# Fitting a minibinder to an acidic cupin surface

A surface rich in aspartate and glutamate offers a binder many salt bridges, but each must repay the cost of stripping water from its charges. This site mixes such carboxylates with nonpolar and aromatic side chains. It belongs to a (S)-ureidoglycine aminohydrolase cupin domain-containing protein from Microbacteriaceae.

Target sequence: MSELLPAGTNAAVRATETGIELEAVPTADVVAGDPRQGIAELGTIGDCEAGIWELREGTTTDTEVDELFVVLSGGATIELLDGPGVEAGTVFEVAAGDVMRLVAGTRTKWTVPDHIRKVYLSEQ

Starting minibinder, 84 residues: NKKEKERKELEKKLLKEAKELAKKKDEEGLKALIDKVLEEAKKAGGDKEFIFSLYLKIHRIFKRKGLSSAEFVDLLAIAREVKQ

Backbone model:
């Protein structure tokens, strides 16, 4: 609810150290393990919203929105399962410093060996 | 144009409502919102792509609070089958 970097403010946060309250990933989206996830809201810019997301060890599926993200720590293997123009089985391995685009409607499988923390910018 | 502006305003309203419901973990509100999205989007002249986009964004909001995504998967499949 509270945005860490509200529109109209000049501010900074250390995103690698921001506390995030984690929730269990819904059972329907869990493939393996007991993954937990959470976000910290940063703020909006134009028609986009930004935040910090963390996912802990496990394997999950998701249906993506249009998004760019940068990995702050940890990593994941991201398999594309389905979607517009998707070749099923295409795999990306991402780690700290990597930037990736997700296309709306893409079905993905995320395998996280320890954790992944990312800053994202998504169309709201 | 006027219809496109109306749809953007509707989208903002529905996403704000989804965020409030997700914060409360209101599952009954989620089910009602799922139905409301379809009806409101059609009234605003939204096409299949607009409706899919709304469901995707709402699904993400609820999933991030640990709420079930299975109903959205069913609704996304139904919405994809709609031939307008």
């Amino acid at each position: 609810m509270s945005e860490l970097l509200p529109a109209g403010t000049n501010a900074a946060v250390r995103a690698t150290e921001t506390g995030i309250e984690l929730e269990a990933v819904p059972t329907a989206d869990v493939v393996a393990g007991d993954p937990r996830q959470g976000i910290a809201e940063l703020g909006t810019i134009g028609d986009c919203e930004a935040g910090i997301w963390e996912l802990r060890e496990g394997t999950t599926t998701d249906t993506e929105v249009d998004e760019l993200f940068v990995v702050l720590s940890g990593g994941a293997t991201i398999e594309l399962l389905d979607g517009p123009g998707v070749e099923a089985g295409t795999v990306f391995e991402v780690a700290a410093g990597d930037v990736m685009r997700l296309v709306a409607g893409t079905r993905t499988k995320w395998t996280v060996p320890d954790h992944i923390r990312k800053v994202y910018l998504s169309e709201q | 144009n006027k219809k496109e502006k109306e749809r953007k305003e509707l989208e903002k309203k529905l996403l704000k409502e989804a965020k409030e419901l997700a914060k409360k973990k209101d599952e009954e509100g989620l089910k009602a919102l799922i139905d409301k999205v379809l009806e409101e989007a059609k009234k605003a002249g939204g096409d299949k792509e607009f409706i899919f986009s709304l469901y995707l964004k709402i699904h993400r909001i609820f999933k991030r609070k640990g709420l079930s995504s299975a109903e959205f998967v069913d609704l996304l499949a139904i919405a994809r089958e709609v031939k307008q």

All structures and outcomes here were computed, and no affinity was measured.

The binder's third helix initially supplied most of the interface, with L56, K57, R60, K63 and R64 facing the target. Each trial altered the template, meaning the best design up to that point.

## Trial 1: R64N+G66I

R64N+G66I sharply decreased predicted affinity. Binder R64 had packed against target I39 and Y120 and hydrogen-bonded to Y120, while loop residue G66 grazed target A24 and P26. The variant could not be placed reliably. Either a shorter reach at 64 or added bulk at 66 could have been responsible.

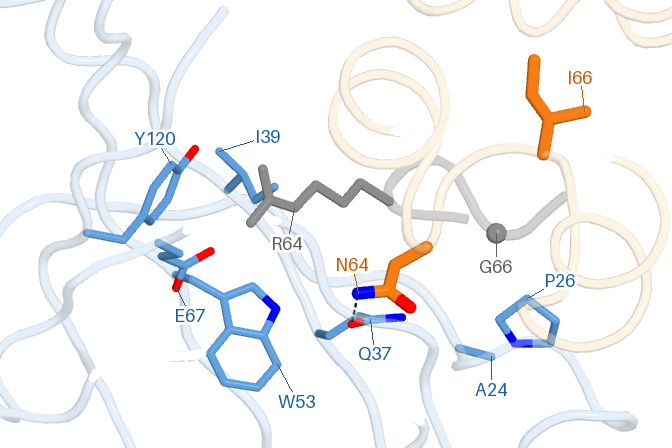
R64N+G66I near target A24, P26, I39 and Y120, with old side chains gray, new ones orange and target residues blue. Throughout, dashed lines are the polar contacts of just the one model drawn; the text follows the consensus of the predictions, so the two can differ.

## Trial 2: K63M

Predicted affinity decreased with K63M. The binder's lysine had lain against target P26 and formed salt bridges with D29 and D62. Methionine is similarly long but offers those carboxylates neither charge nor a hydrogen-bond donor, which may explain why no dependable pose emerged.

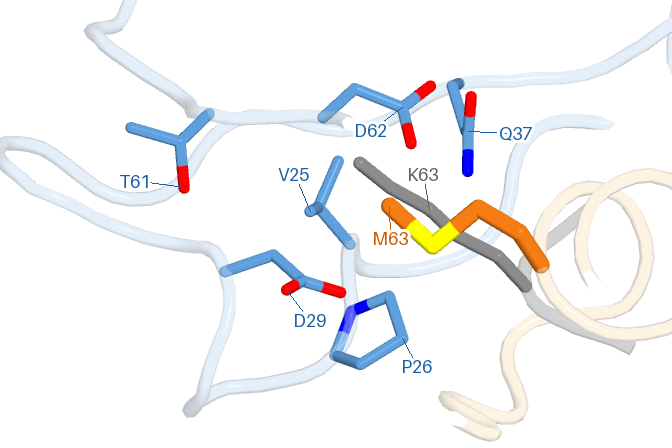
K63M beside target P26, D29 and D62.

## Trial 3: K25N

K25N brought a large decrease in predicted affinity and left the binding mode uncertain. This binder loop lysine had paired with target E23. Asparagine, short and neutral, may have been unable to reach that partner.

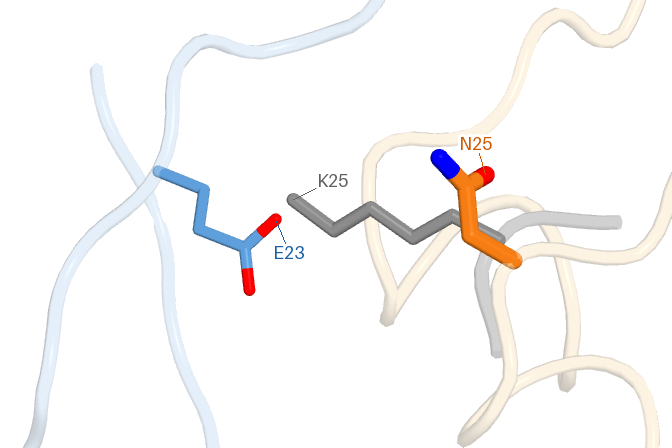
K25N and target E23.

## Trial 4: K63R+A70K

With K63R+A70K, predicted affinity increased, and the pair entered the template. Binder R63 kept the lysine's contacts, including the bridges to target D29 and D62, and binder H59 gained a hydrogen bond to D62. In the fourth helix, A70 had brushed target A28, whereas K70 found no lasting partner. Arginine's broad, charged tip suits clustered carboxylates, but neither change can be credited alone.

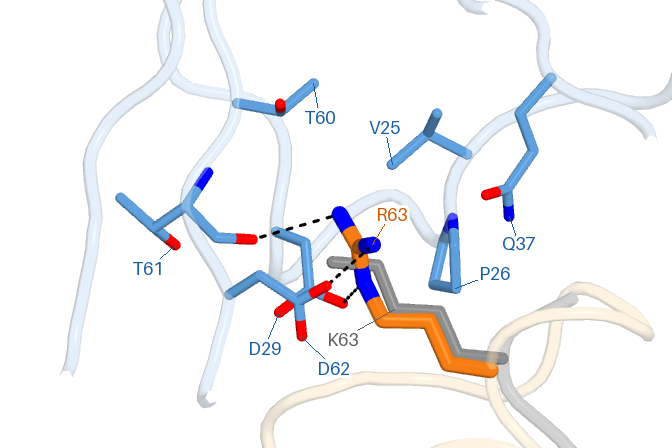
K63R among target P26, D29, Q37 and D62.

## Trial 5: G66W+S69K

Predicted affinity fell steeply with G66W+S69K. In the binder's loop, G66 had skimmed target E23, A24 and P26, while S69 made no persistent contact. Tryptophan may have crowded this close approach, though the pose was unreliable and the lysine could also have contributed.

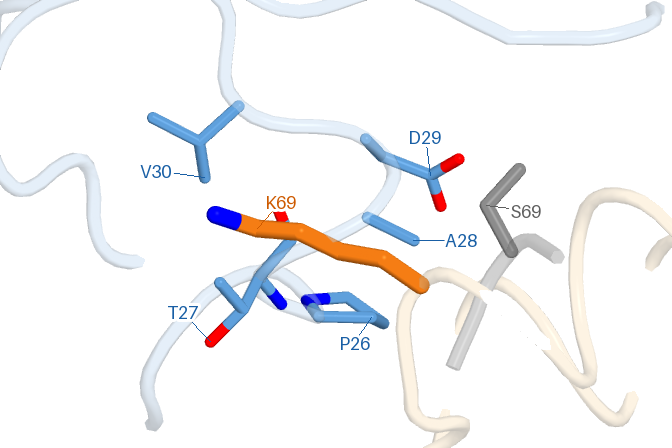
S69K, overlaid on the earlier design's pose, near target P26, A28 and D29.

## Trial 6: K19E+L67R

K19E+L67R also decreased predicted affinity greatly, leaving no convincing complex. In the template, binder K19 only grazed target Q124, and L67 only grazed P26. Such light contacts explain little, although reversing a positive charge near an acidic surface could be costly.

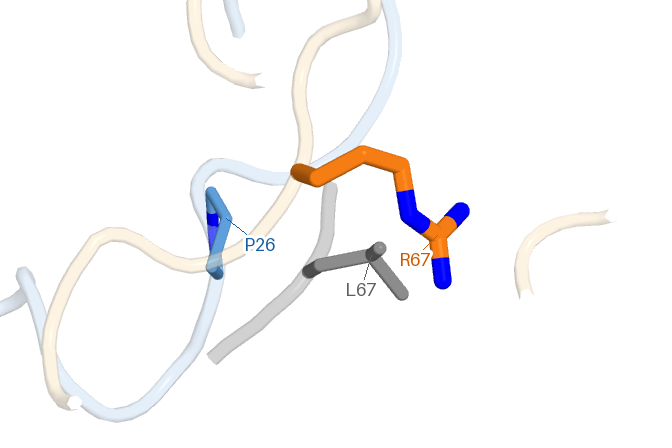
L67R next to target P26.

## Trial 7: L15A

A large drop in predicted affinity followed L15A. This leucine in the binder's first helix had rested against target Q124. Alanine would offer less surface, but with the variant's placement unresolved, the cause remained unclear.

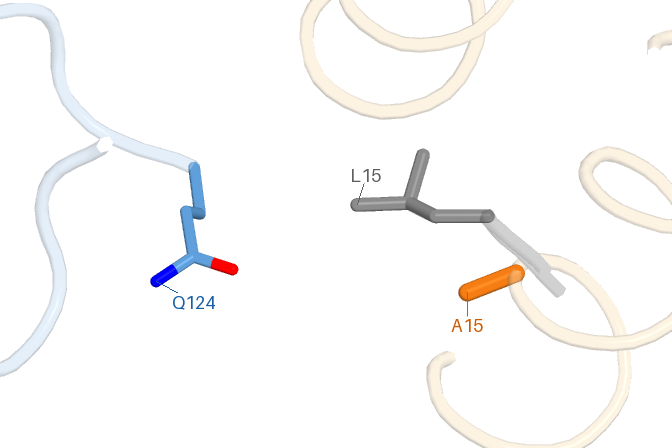
L15A and target Q124.

## Trial 8: V73K

V73K increased predicted affinity and was carried forward. Valine in the binder's fourth helix had made no regular contact, whereas the longer, charged lysine formed a salt bridge with target D29. An idle position had apparently become useful while R63 still engaged the same aspartate.

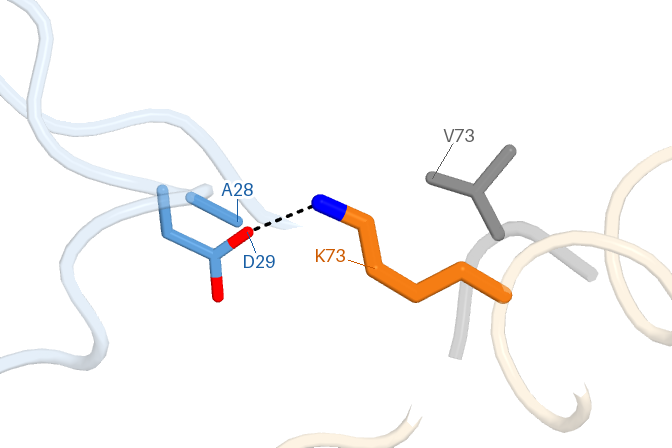
V73K near target A28 and D29.

## Trial 9: K23W+K25Y

K23W+K25Y left predicted affinity about level, so the template stayed. Binder W23 packed against target M1, which the lysine had scarcely touched. Binder Y25 replaced the salt bridge to target E23 with packing and a hydrogen bond, suggesting that a long, neutral donor can serve here. Elsewhere, binder K19 and K65 gained bridges to target E41 and E23, respectively, while H59 lost its bond to target D62.

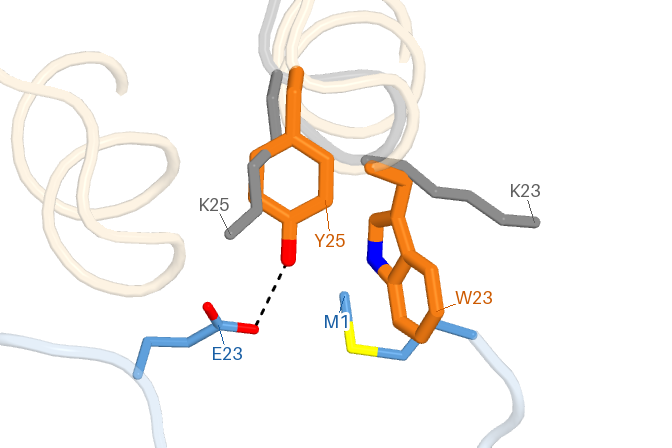
K23W+K25Y beside target M1 and E23.

## Trial 10: R60K

Predicted affinity held steady with R60K. Binder R60 had packed on target V65 and Y120, paired with E67 and hydrogen-bonded to S122. Lysine stayed against V65 but turned to D62 and E64. Binder R64 took over E67 and S122, giving up its bond to Y120. This exchange of partners plausibly balanced out, and the change was not kept.

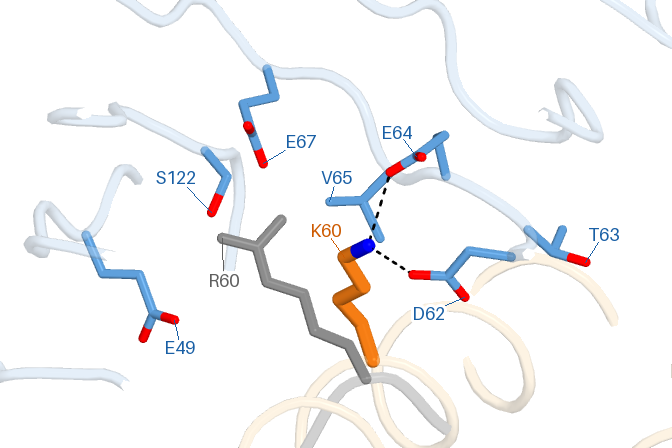
R60K among target D62, E64, V65, E67 and S122.

## Trial 11: R64I

R64I made little difference to predicted affinity and was not adopted. The binder's arginine had hydrogen-bonded to target Y120 but also sat near positively charged K118. Isoleucine packed against target Q37, G38 and I39 instead. Nonpolar contact and relief from repulsion may have offset the lost hydrogen bonds, which included those of binder H59 and R60.

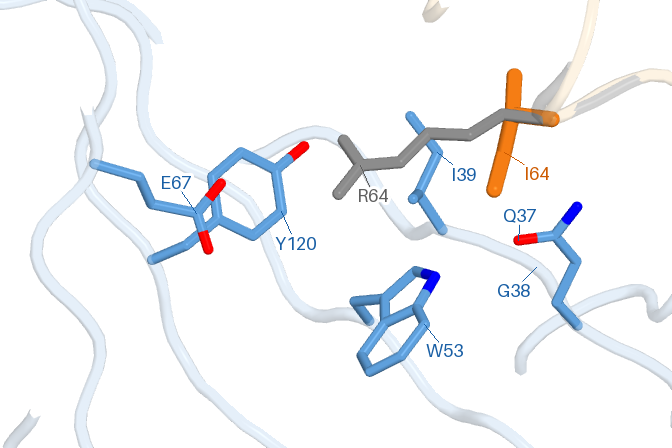
R64I near target Q37, G38, I39 and Y120.

## Trial 12: R60K+L67A

For R60K+L67A, predicted affinity was essentially unchanged, as was the template. Binder K60 again paired with target D62 and E64, leaving E67 to binder R64. A67 brushed target P26 just as leucine had. Since R60K alone was also neutral, leucine's bulk seemed dispensable in this setting.

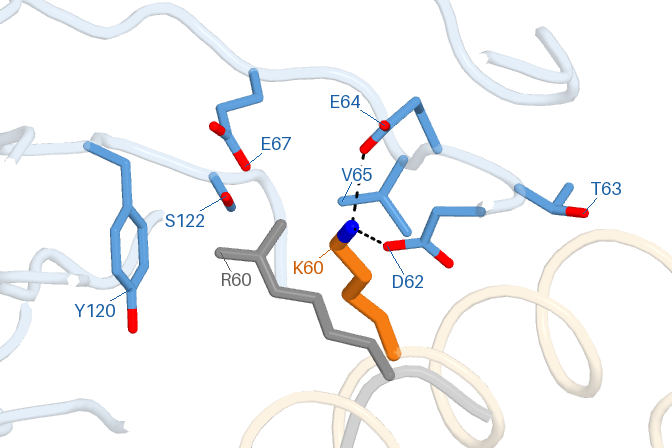
R60K with target D62, E64, V65 and E67.

## Trial 13: K57Y+R63K

K57Y+R63K caused a steep decrease in predicted affinity, with no trustworthy pose. Binder K57 had packed against the target's final residue, Q124, and hydrogen-bonded to its backbone. Lysine at 63 had already bridged target D29 and D62 in the starting design, so suspicion falls more on the bulky tyrosine, although it was never tested alone.

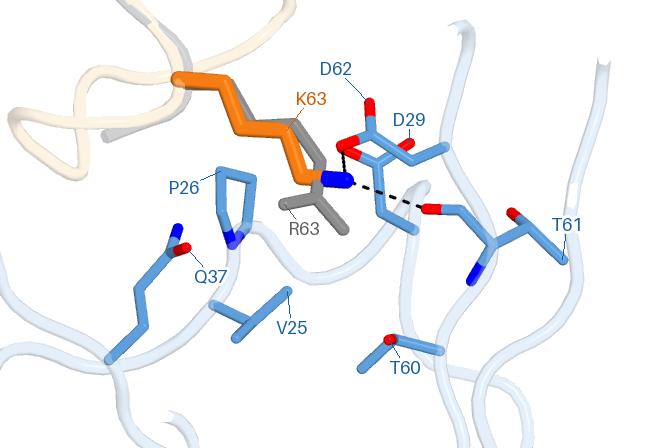
R63K near target P26, D29 and D62.

## Trial 14: K8L+L56V

Predicted affinity went down with K8L+L56V. Binder L56 had covered target T63, V65 and A104, but the shorter valine reached only V65. Binder L8 lost the lysine's faint contact with target D47, and H59 no longer bonded to target D62. Reduced packing is a plausible cause, though the two changes were not separated.

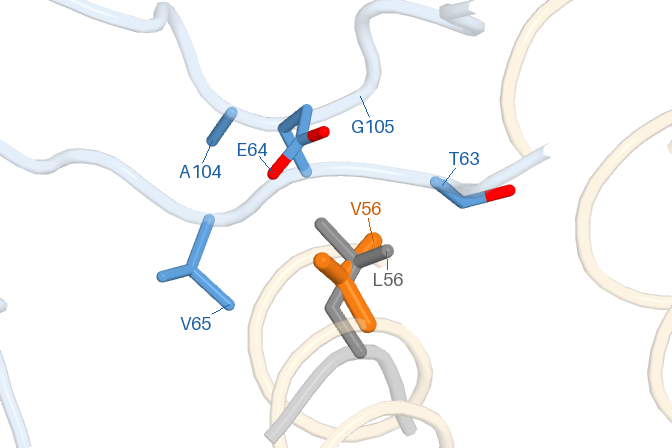
L56V facing target T63, V65 and A104.

## Trial 15: R63N

R63N had no clear effect on predicted affinity and was set aside. The binder lost R63's salt bridges, but asparagine stayed against target P26 and hydrogen-bonded to D29 and Q37. Binder R64 also gained packing on target W53. Together with the earlier methionine result, this suggests that hydrogen bonding at 63 can stand in for charge, at least with K73 present.

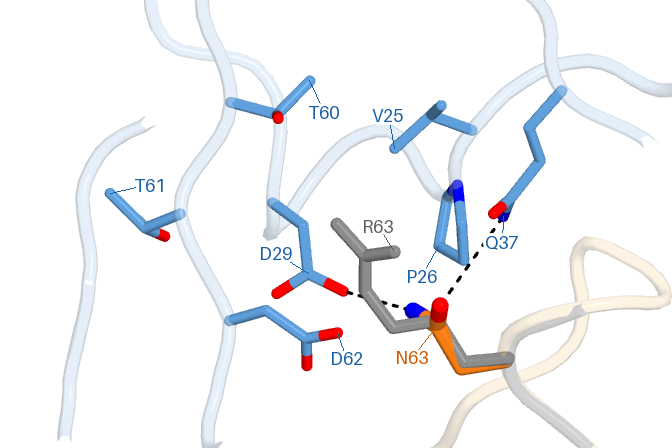
R63N beside target P26, D29, Q37 and D62.

## Trial 16: G66V

G66V decreased predicted affinity by a wide margin, and no credible pose remained. Binder G66 had lightly touched target A24 and P26. This single change echoed the isoleucine and tryptophan variants, suggesting that the loop needs glycine's small size or its unusual backbone freedom.

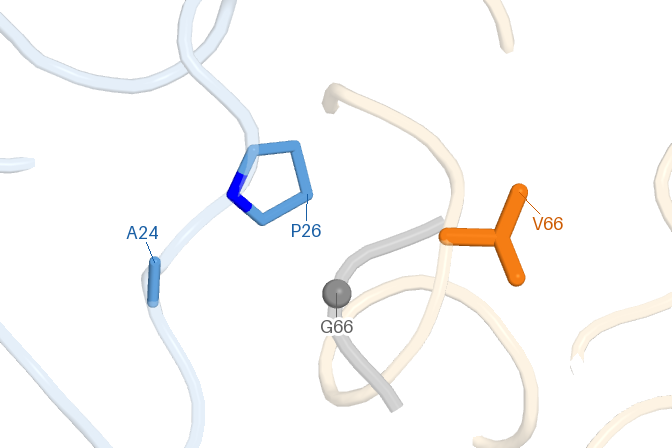
G66V, superimposed on the earlier design's pose, near target A24 and P26.

## Trial 17: L15N

Predicted affinity increased with L15N, which joined the template. Leucine and asparagine at this binder position both made only glancing contact with target Q124. The contacts therefore do not explain the gain, or the contrast with alanine in an earlier template.

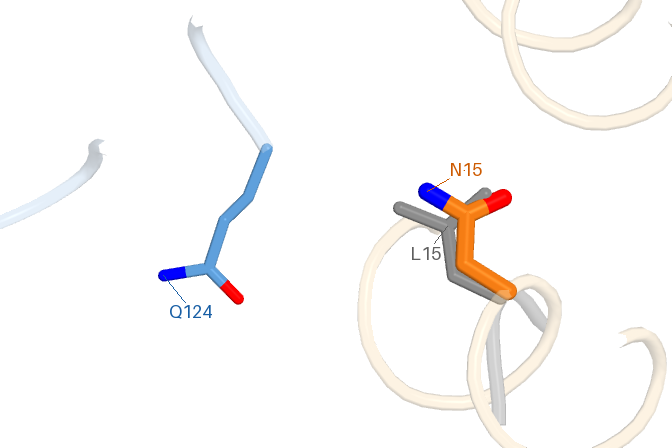
L15N and target Q124.

## The resulting design

The best design carried L15N+K63R+A70K+V73K. Its predicted affinity was far above the starting design's, and its interface was modelled with confidence.

Final sequence: NKKEKERKELEKKLNKEAKELAKKKDEEGLKALIDKVLEEAKKAGGDKEFIFSLYLKIHRIFRRKGLSSKEFKDLLAIAREVKQ

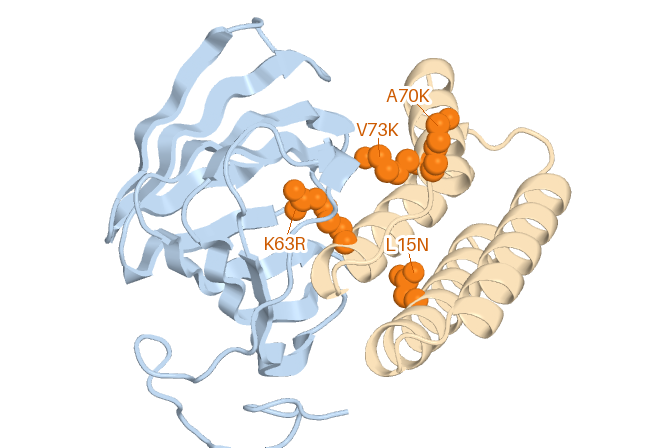
The final complex, with the target pale blue, the binder pale orange and side chains that differ from the start as orange spheres.

## What this target wants

The predictions favor a third helix that combines nonpolar packing with hydrogen-bond donors. Binder L56 covered the target patch around V65 and A104, K57 held Q124, and either arginine or lysine at 60 found carboxylates. Position 63, facing target D29, did well with arginine or asparagine, while 64 accepted arginine or isoleucine against target I39.

Around this core, the models favor long side chains that reach acidic partners, such as binder K73 for target D29 and K25 for E23. In the final model, binder K8 and K12 also paired with target D47, K19 with E41 and E49, and R80 with D82. Asparagine was preferred at binder position 15, for unclear reasons.

Above all, the predictions argue against replacing binder G66 with a bulky residue. They also disfavor methionine at 63, asparagine at 25 and alanine at 15. Shortening L56, making K19 acidic and putting tyrosine at 57 look risky too, though each was tested only alongside another change.